# Side-chain changes in a nanobody against an Alicyclobacillus IDEAL domain-containing protein

A helical surface that mixes hydrophobic side chains with charges of both signs poses a double problem: a binder must cover the nonpolar parts while giving the nearby charges suitable partners. Here the surface belonged to an IDEAL domain-containing protein from Alicyclobacillus, and the binder was a nanobody of 125 residues.

Target sequence: MMENTSKQQPTRPPFTPGELSQMADQVVHQAVTSWYRDWLRSQIDEALDARDKVRFHELADEWNQRYAR

Starting nanobody: QVQLQESGGGTVQPGGSLKLSCSAAPEIAGSIEDMGWFRQAPGQEREFVAGIRWFRGRTYYADSVKGRFTISRDNAMNAVYLQMNSVKAEDTAVYYCAATILVGWIEDEEGYDYWGQGTQVTVSS

All structures and effects came from computational prediction, and none was measured. Numbering runs sequentially along each chain and follows no antibody scheme. Each mutant was made from, and compared with, the best design up to that point, called the reference.

## The loops around Leu48

Y60L/D108R replaced the binder's Tyr60 in CDR2, which lay against target Leu48 and hydrogen-bonded to Asp49, and Asp108 in CDR3, which paired with target Lys53. Predicted affinity was far lower. The mutant could not be placed reliably. Leucine cannot make the hydrogen bond and arginine could repel the lysine, so either may have contributed.

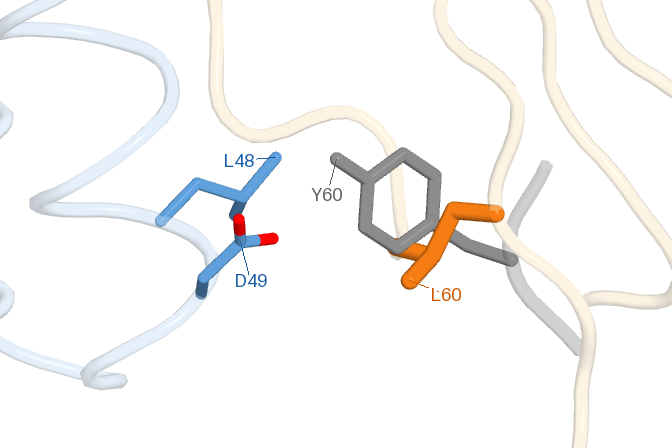
Y60L beside target Leu48 and Asp49, with the old side chain in gray, the new in orange and target residues in blue. Each close-up shows one of several predicted models, with close polar atoms joined by dashes; the description keeps to bonds found in a majority of the models.

G30T/I106S changed Gly30 in CDR1, which had no consistent contact, and Ile106 in CDR3, which rested on target Leu48. The mutant underperformed in silico. Its binding mode was uncertain; serine may have covered the leucine poorly, although losing glycine's flexibility could also have mattered.

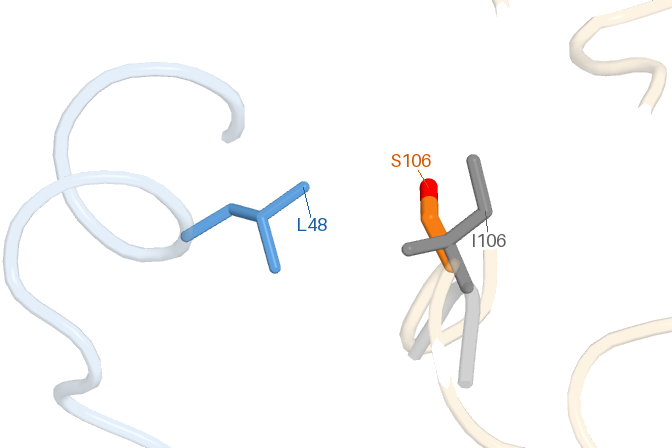
I106S beside target Leu48.

S31D/E107Q altered Ser31, a CDR1 residue without a steady partner, and Glu107, which formed a salt bridge from CDR3 to target Arg51. The pair was expected to reduce affinity. No dependable complex emerged. Neutralizing the glutamate was a plausible cause, but the added aspartate was not tested alone.

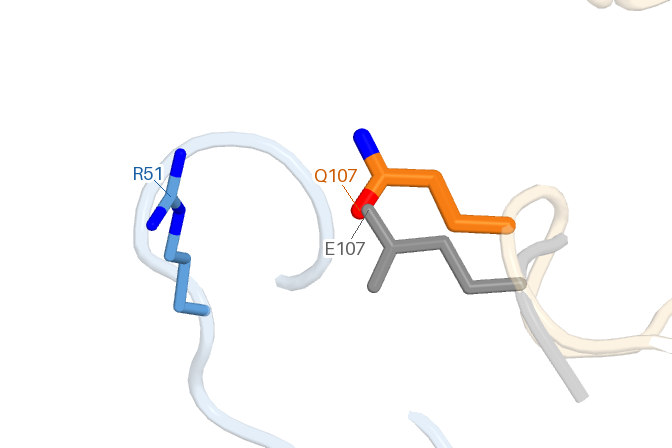
E107Q beside target Arg51.

## CDR3 and the hydrophobic patch

V103I lengthened a CDR3 side chain that sat among target Ile44, Phe56, Ala60 and Trp63, with a backbone hydrogen bond to Asn64. This mutant was predicted to bind more tightly and became the reference. Isoleucine kept the same partners, and its extra carbon probably filled the patch more completely.

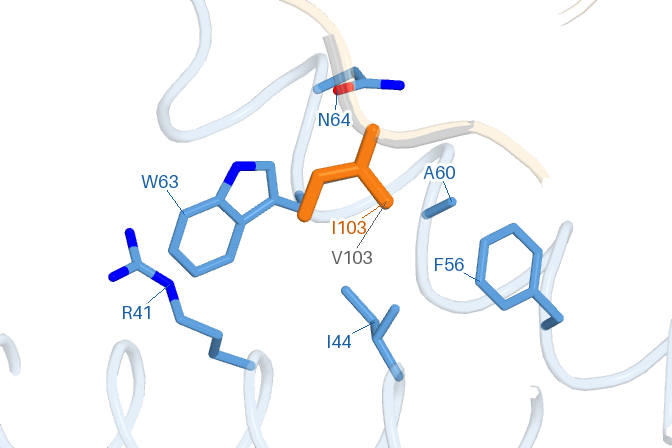
V103I among target Arg41, Ile44, Phe56, Ala60, Trp63 and Asn64.

In E33F/W105E, CDR1 lost Glu33, which now only grazed target Arg41 and Trp63, and CDR3 lost Trp105, which spanned target Leu48, Arg51, Asp52, Lys53 and Phe56. Predicted affinity fell sharply. The mutant's position was unresolved. Trading a broad ring for a carboxylate probably sacrificed much of the packing, though Phe33 may have shared responsibility.

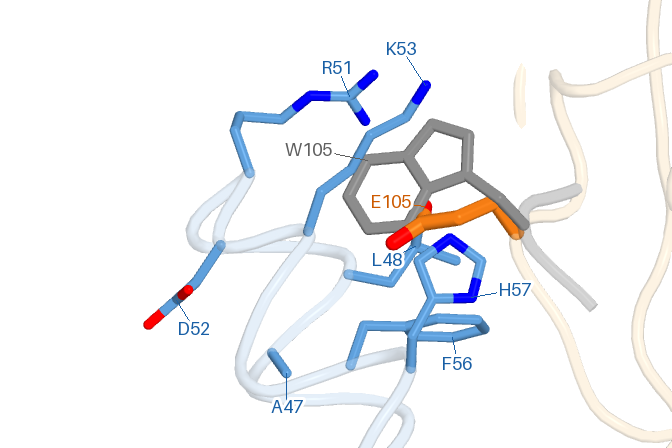
W105E, laid onto the earlier design's pose, with target Leu48, Arg51, Asp52, Lys53 and Phe56.

D108E extended the binder's acidic partner for target Lys53 by one methylene. It was predicted to impair binding. The salt bridge survived, so the contacts did not explain the loss; the shorter aspartate may have suited the loop better.

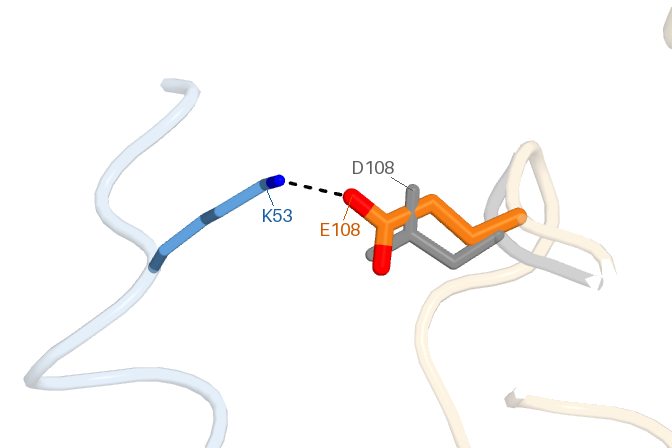
D108E beside target Lys53.

I106V trimmed the binder side chain resting on target Leu48. Predicted affinity was lower. Valine still reached the leucine but presumably buried less of it, a reading consistent with the earlier serine mutant.

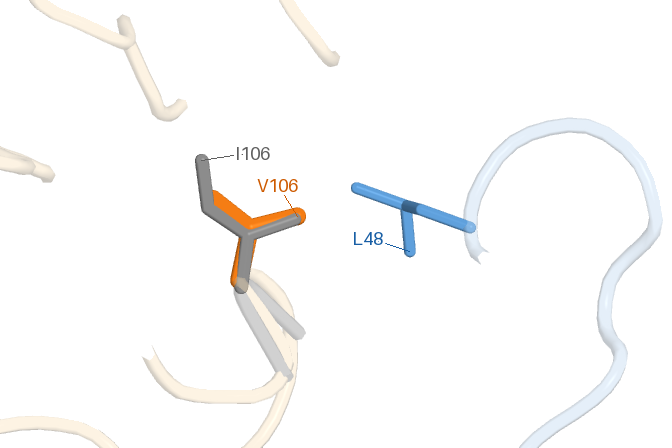
I106V beside target Leu48.

R58M/I103V removed Arg58 of CDR2, which paired with target Asp49, and shortened Ile103 in the hydrophobic patch. The mutant was predicted to bind more weakly. Met58 found no lasting partner, and Val103 no longer packed against target Ile44. Valine had already underperformed isoleucine, so the cost of the lost salt bridge could not be separated out.

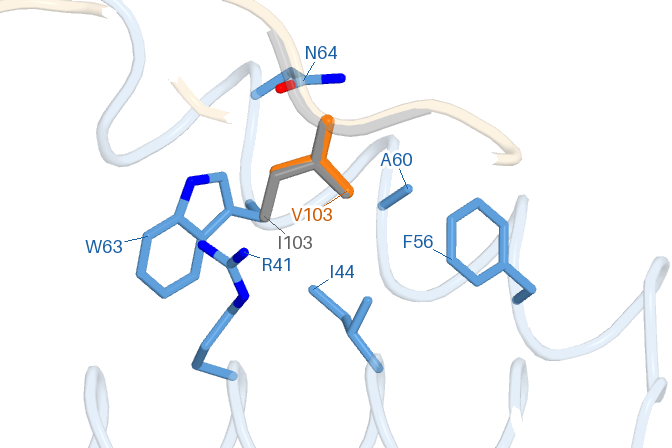
I103V among target Arg41, Ile44, Phe56, Ala60, Trp63 and Asn64.

Y60I/W105Y exchanged two binder aromatics: Tyr60, lying against target Leu48, and Trp105, covering the surface from Leu48 to Phe56. The combination was expected to reduce affinity greatly. No credible arrangement was obtained. Both replacements were smaller, which suggested that this region needed broad rings, without showing which mattered more.

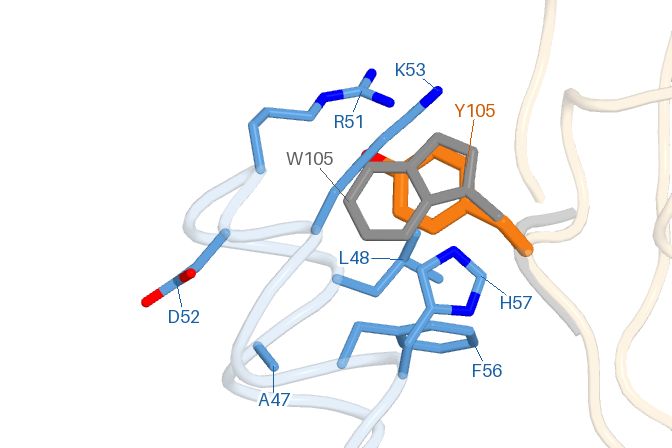
W105Y with target Leu48, Arg51, Asp52, Lys53 and Phe56.

## Arg41 and the charged rim

F55L replaced the CDR2 ring that lay against target Arg41. Predicted affinity was essentially unchanged, and the reference was retained. Leucine only brushed the arginine, implying that the phenylalanine contact had contributed little.

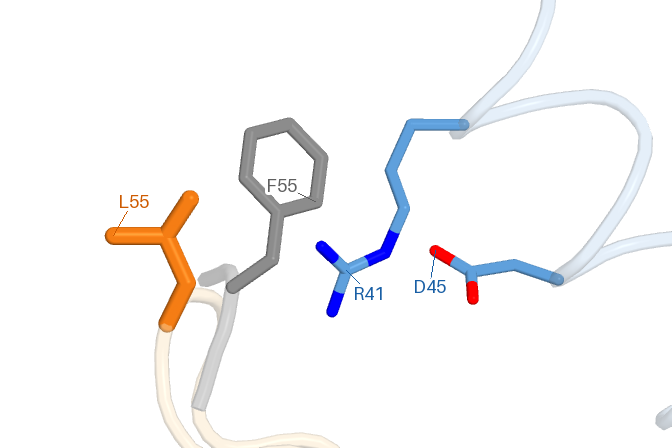
F55L near target Arg41 and Asp45.

F55R/G104R put arginines in place of Phe55, beside target Arg41, and Gly104, a CDR3 residue in marginal contact with target Phe56. The mutant underperformed in silico. Arg104 remained peripheral, while Arg55 approached target Arg37 and Arg69, and the binder's Arg56 moved against target Arg41. Repulsion among these positive charges was a likely cause.

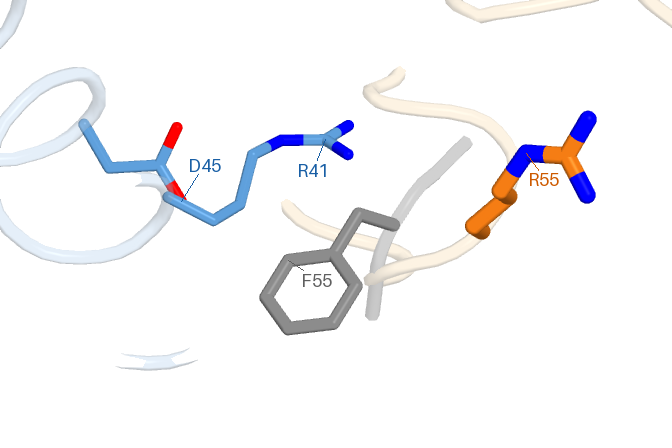
F55R near target Arg41 and Asp45.

L102D/E107Q changed Leu102, which packed from CDR3 against target Asn64, and Glu107, the partner of target Arg51. Weaker binding was predicted. Asp102 merely skimmed target Asn64, Ala68 and Arg69, and Gln107 made no consistent contact. Lost packing and a lost ion pair could each have accounted for this.

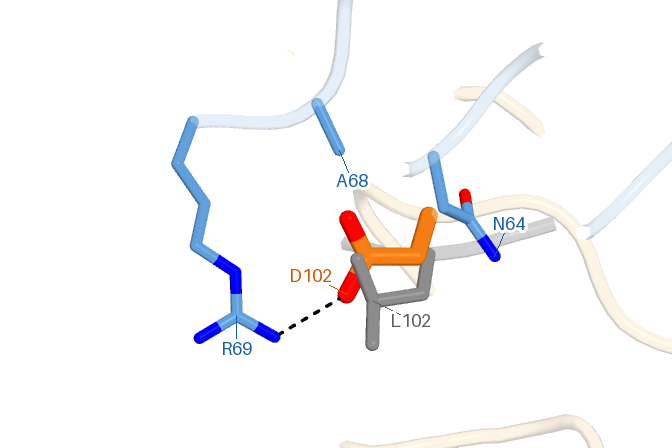
L102D near target Asn64, Ala68 and Arg69.

D108Q removed the binder's negative charge opposite target Lys53. It was predicted to impair binding severely. The complex could not be modelled with confidence. Since glutamate had cost less, charge appeared to matter here, alongside aspartate's short length.

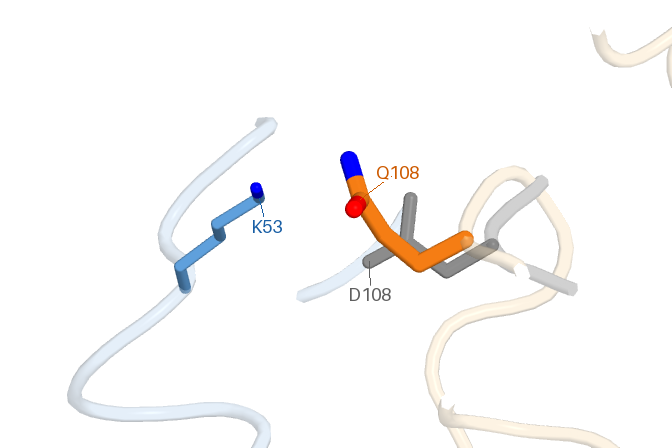
D108Q beside target Lys53.

I101F/L102P altered neighboring CDR3 residues: Ile101, which grazed target Ala68, and Leu102, which rested on target Asn64. Predicted affinity dropped. Both new side chains made only glancing contacts, and Ile103 lost its packing on target Ala60, although the binder's Asp34 gained a salt bridge to target Arg41. Proline or the bulkier ring may have shifted the loop.

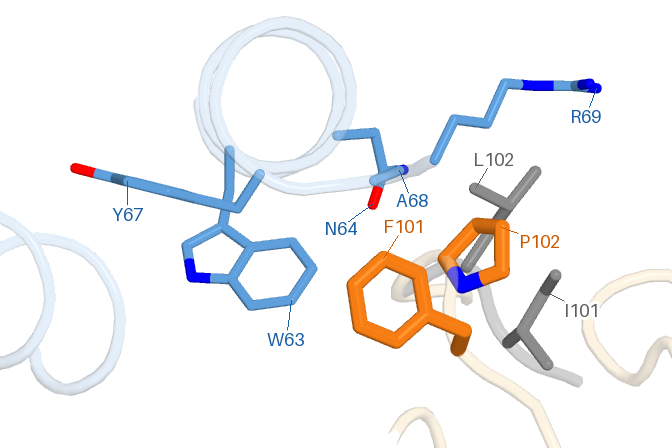
I101F/L102P near target Trp63, Asn64, Tyr67, Ala68 and Arg69.

F55N/E107K replaced Phe55, against target Arg41, and reversed the charge of Glu107, paired with target Arg51. The mutant was predicted to bind far more weakly. Its placement was unreliable. Lysine facing arginine offered a ready explanation, although an effect of Asn55 could not be excluded.

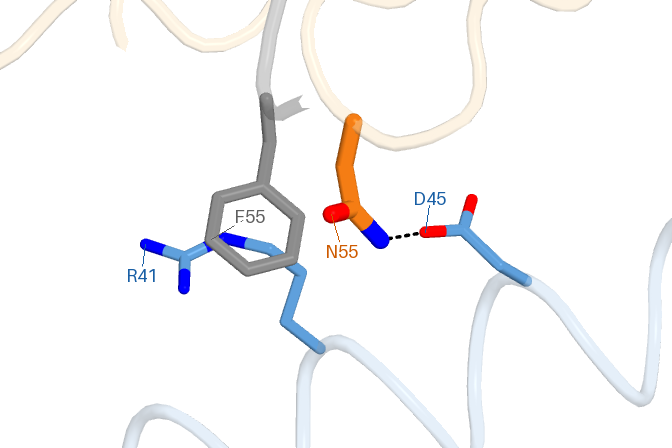
F55N near target Arg41 and Asp45.

## The CDR2 edge and the center of CDR3

F55Y/I103Q added a hydroxyl to the binder ring on target Arg41 and substituted an amide for Ile103, which contacted target Ile44, Phe56, Ala60, Trp63 and Asn64. The mutant outperformed the reference in silico and replaced it. Tyr55 packed against target Asp38, Arg41 and Ser42 and hydrogen-bonded to the Asp38 backbone. Gln103 kept the earlier partners except Phe56. Elsewhere, the binder's Glu33 settled on target Trp63, and Arg58 and Tyr60 on target Asp49. The broader CDR2 contact may have helped, and glutamine's length may have preserved packing despite its polarity, but neither mutation was isolated.

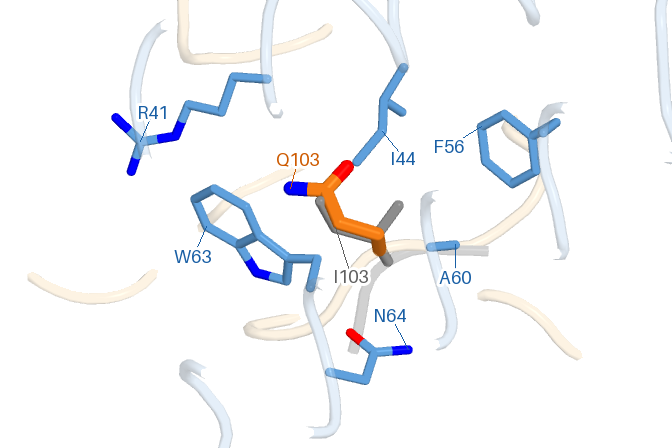
I103Q among target Arg41, Ile44, Phe56, Ala60, Trp63 and Asn64.

R56S/G104Y changed two lightly engaged binder residues, Arg56 near target Asp45 and Gly104 near target Phe56. The pair was expected to enhance affinity and was carried forward. Ser56 hydrogen-bonded to Asp45, while Tyr104 only brushed target Phe56 and Asn64. Tyr55 lost its hydrogen bond and its contact with target Ser42, and Asp108 lost its salt bridge, so neither polar interaction was indispensable in this setting. The new hydrogen bond and reduced positive charge near target Arg41 may have outweighed those losses, though Tyr104 could also have contributed.

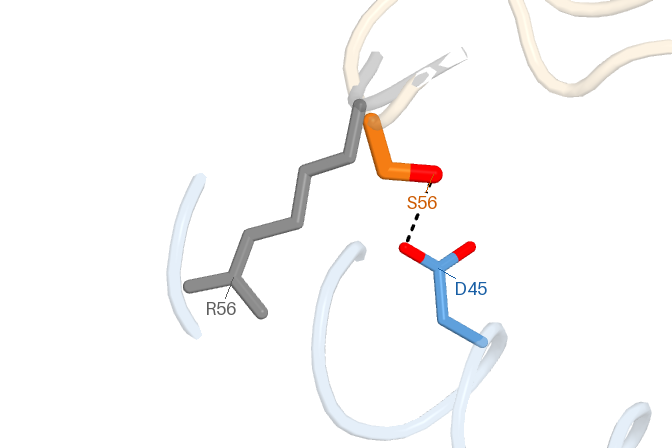
R56S beside target Asp45.

## The interface as a whole

The best design carried F55Y/R56S/V103Q/G104Y relative to the starting nanobody. Its predicted affinity was far higher, and its interface was modelled with moderate confidence.

Final nanobody: QVQLQESGGGTVQPGGSLKLSCSAAPEIAGSIEDMGWFRQAPGQEREFVAGIRWYSGRTYYADSVKGRFTISRDNAMNAVYLQMNSVKAEDTAVYYCAATILQYWIEDEEGYDYWGQGTQVTVSS

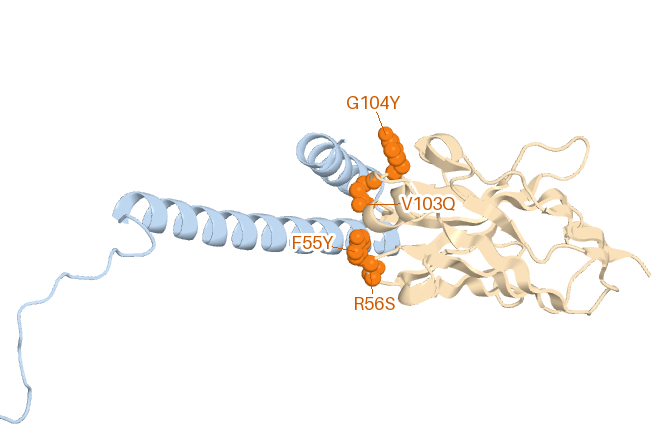
The final complex, with the target in pale blue, the binder in pale orange and side chains differing from the start as orange spheres.

The predictions favored a CDR3 that covered the target's nonpolar surface: tryptophan at 105 across Leu48 and Phe56, isoleucine at 106 on Leu48, and leucine at 102 by Asn64. Position 103 appeared to need more reach than valine toward Ile44, Ala60 and Trp63; isoleucine served, as did glutamine alongside Tyr55.

Around this core, the favored design matched the target's polar groups. Binder Glu33 and Glu107 faced Arg41 and Arg51, while Arg53, Ser56, Arg58 and Tyr60 engaged the acidic stretch of Asp45, Glu46 and Asp49. Tyr55 lay on Arg41. Aspartate was the preferred residue at 108, although its bridge to Lys53 did not persist.

The predictions argued against smaller side chains around target Leu48, loss of the binder's acids at 107 and 108, and added positive charge near the target's arginines and Lys53. Much of this advice rested on paired mutations, with the most direct evidence at positions 103, 106 and 108.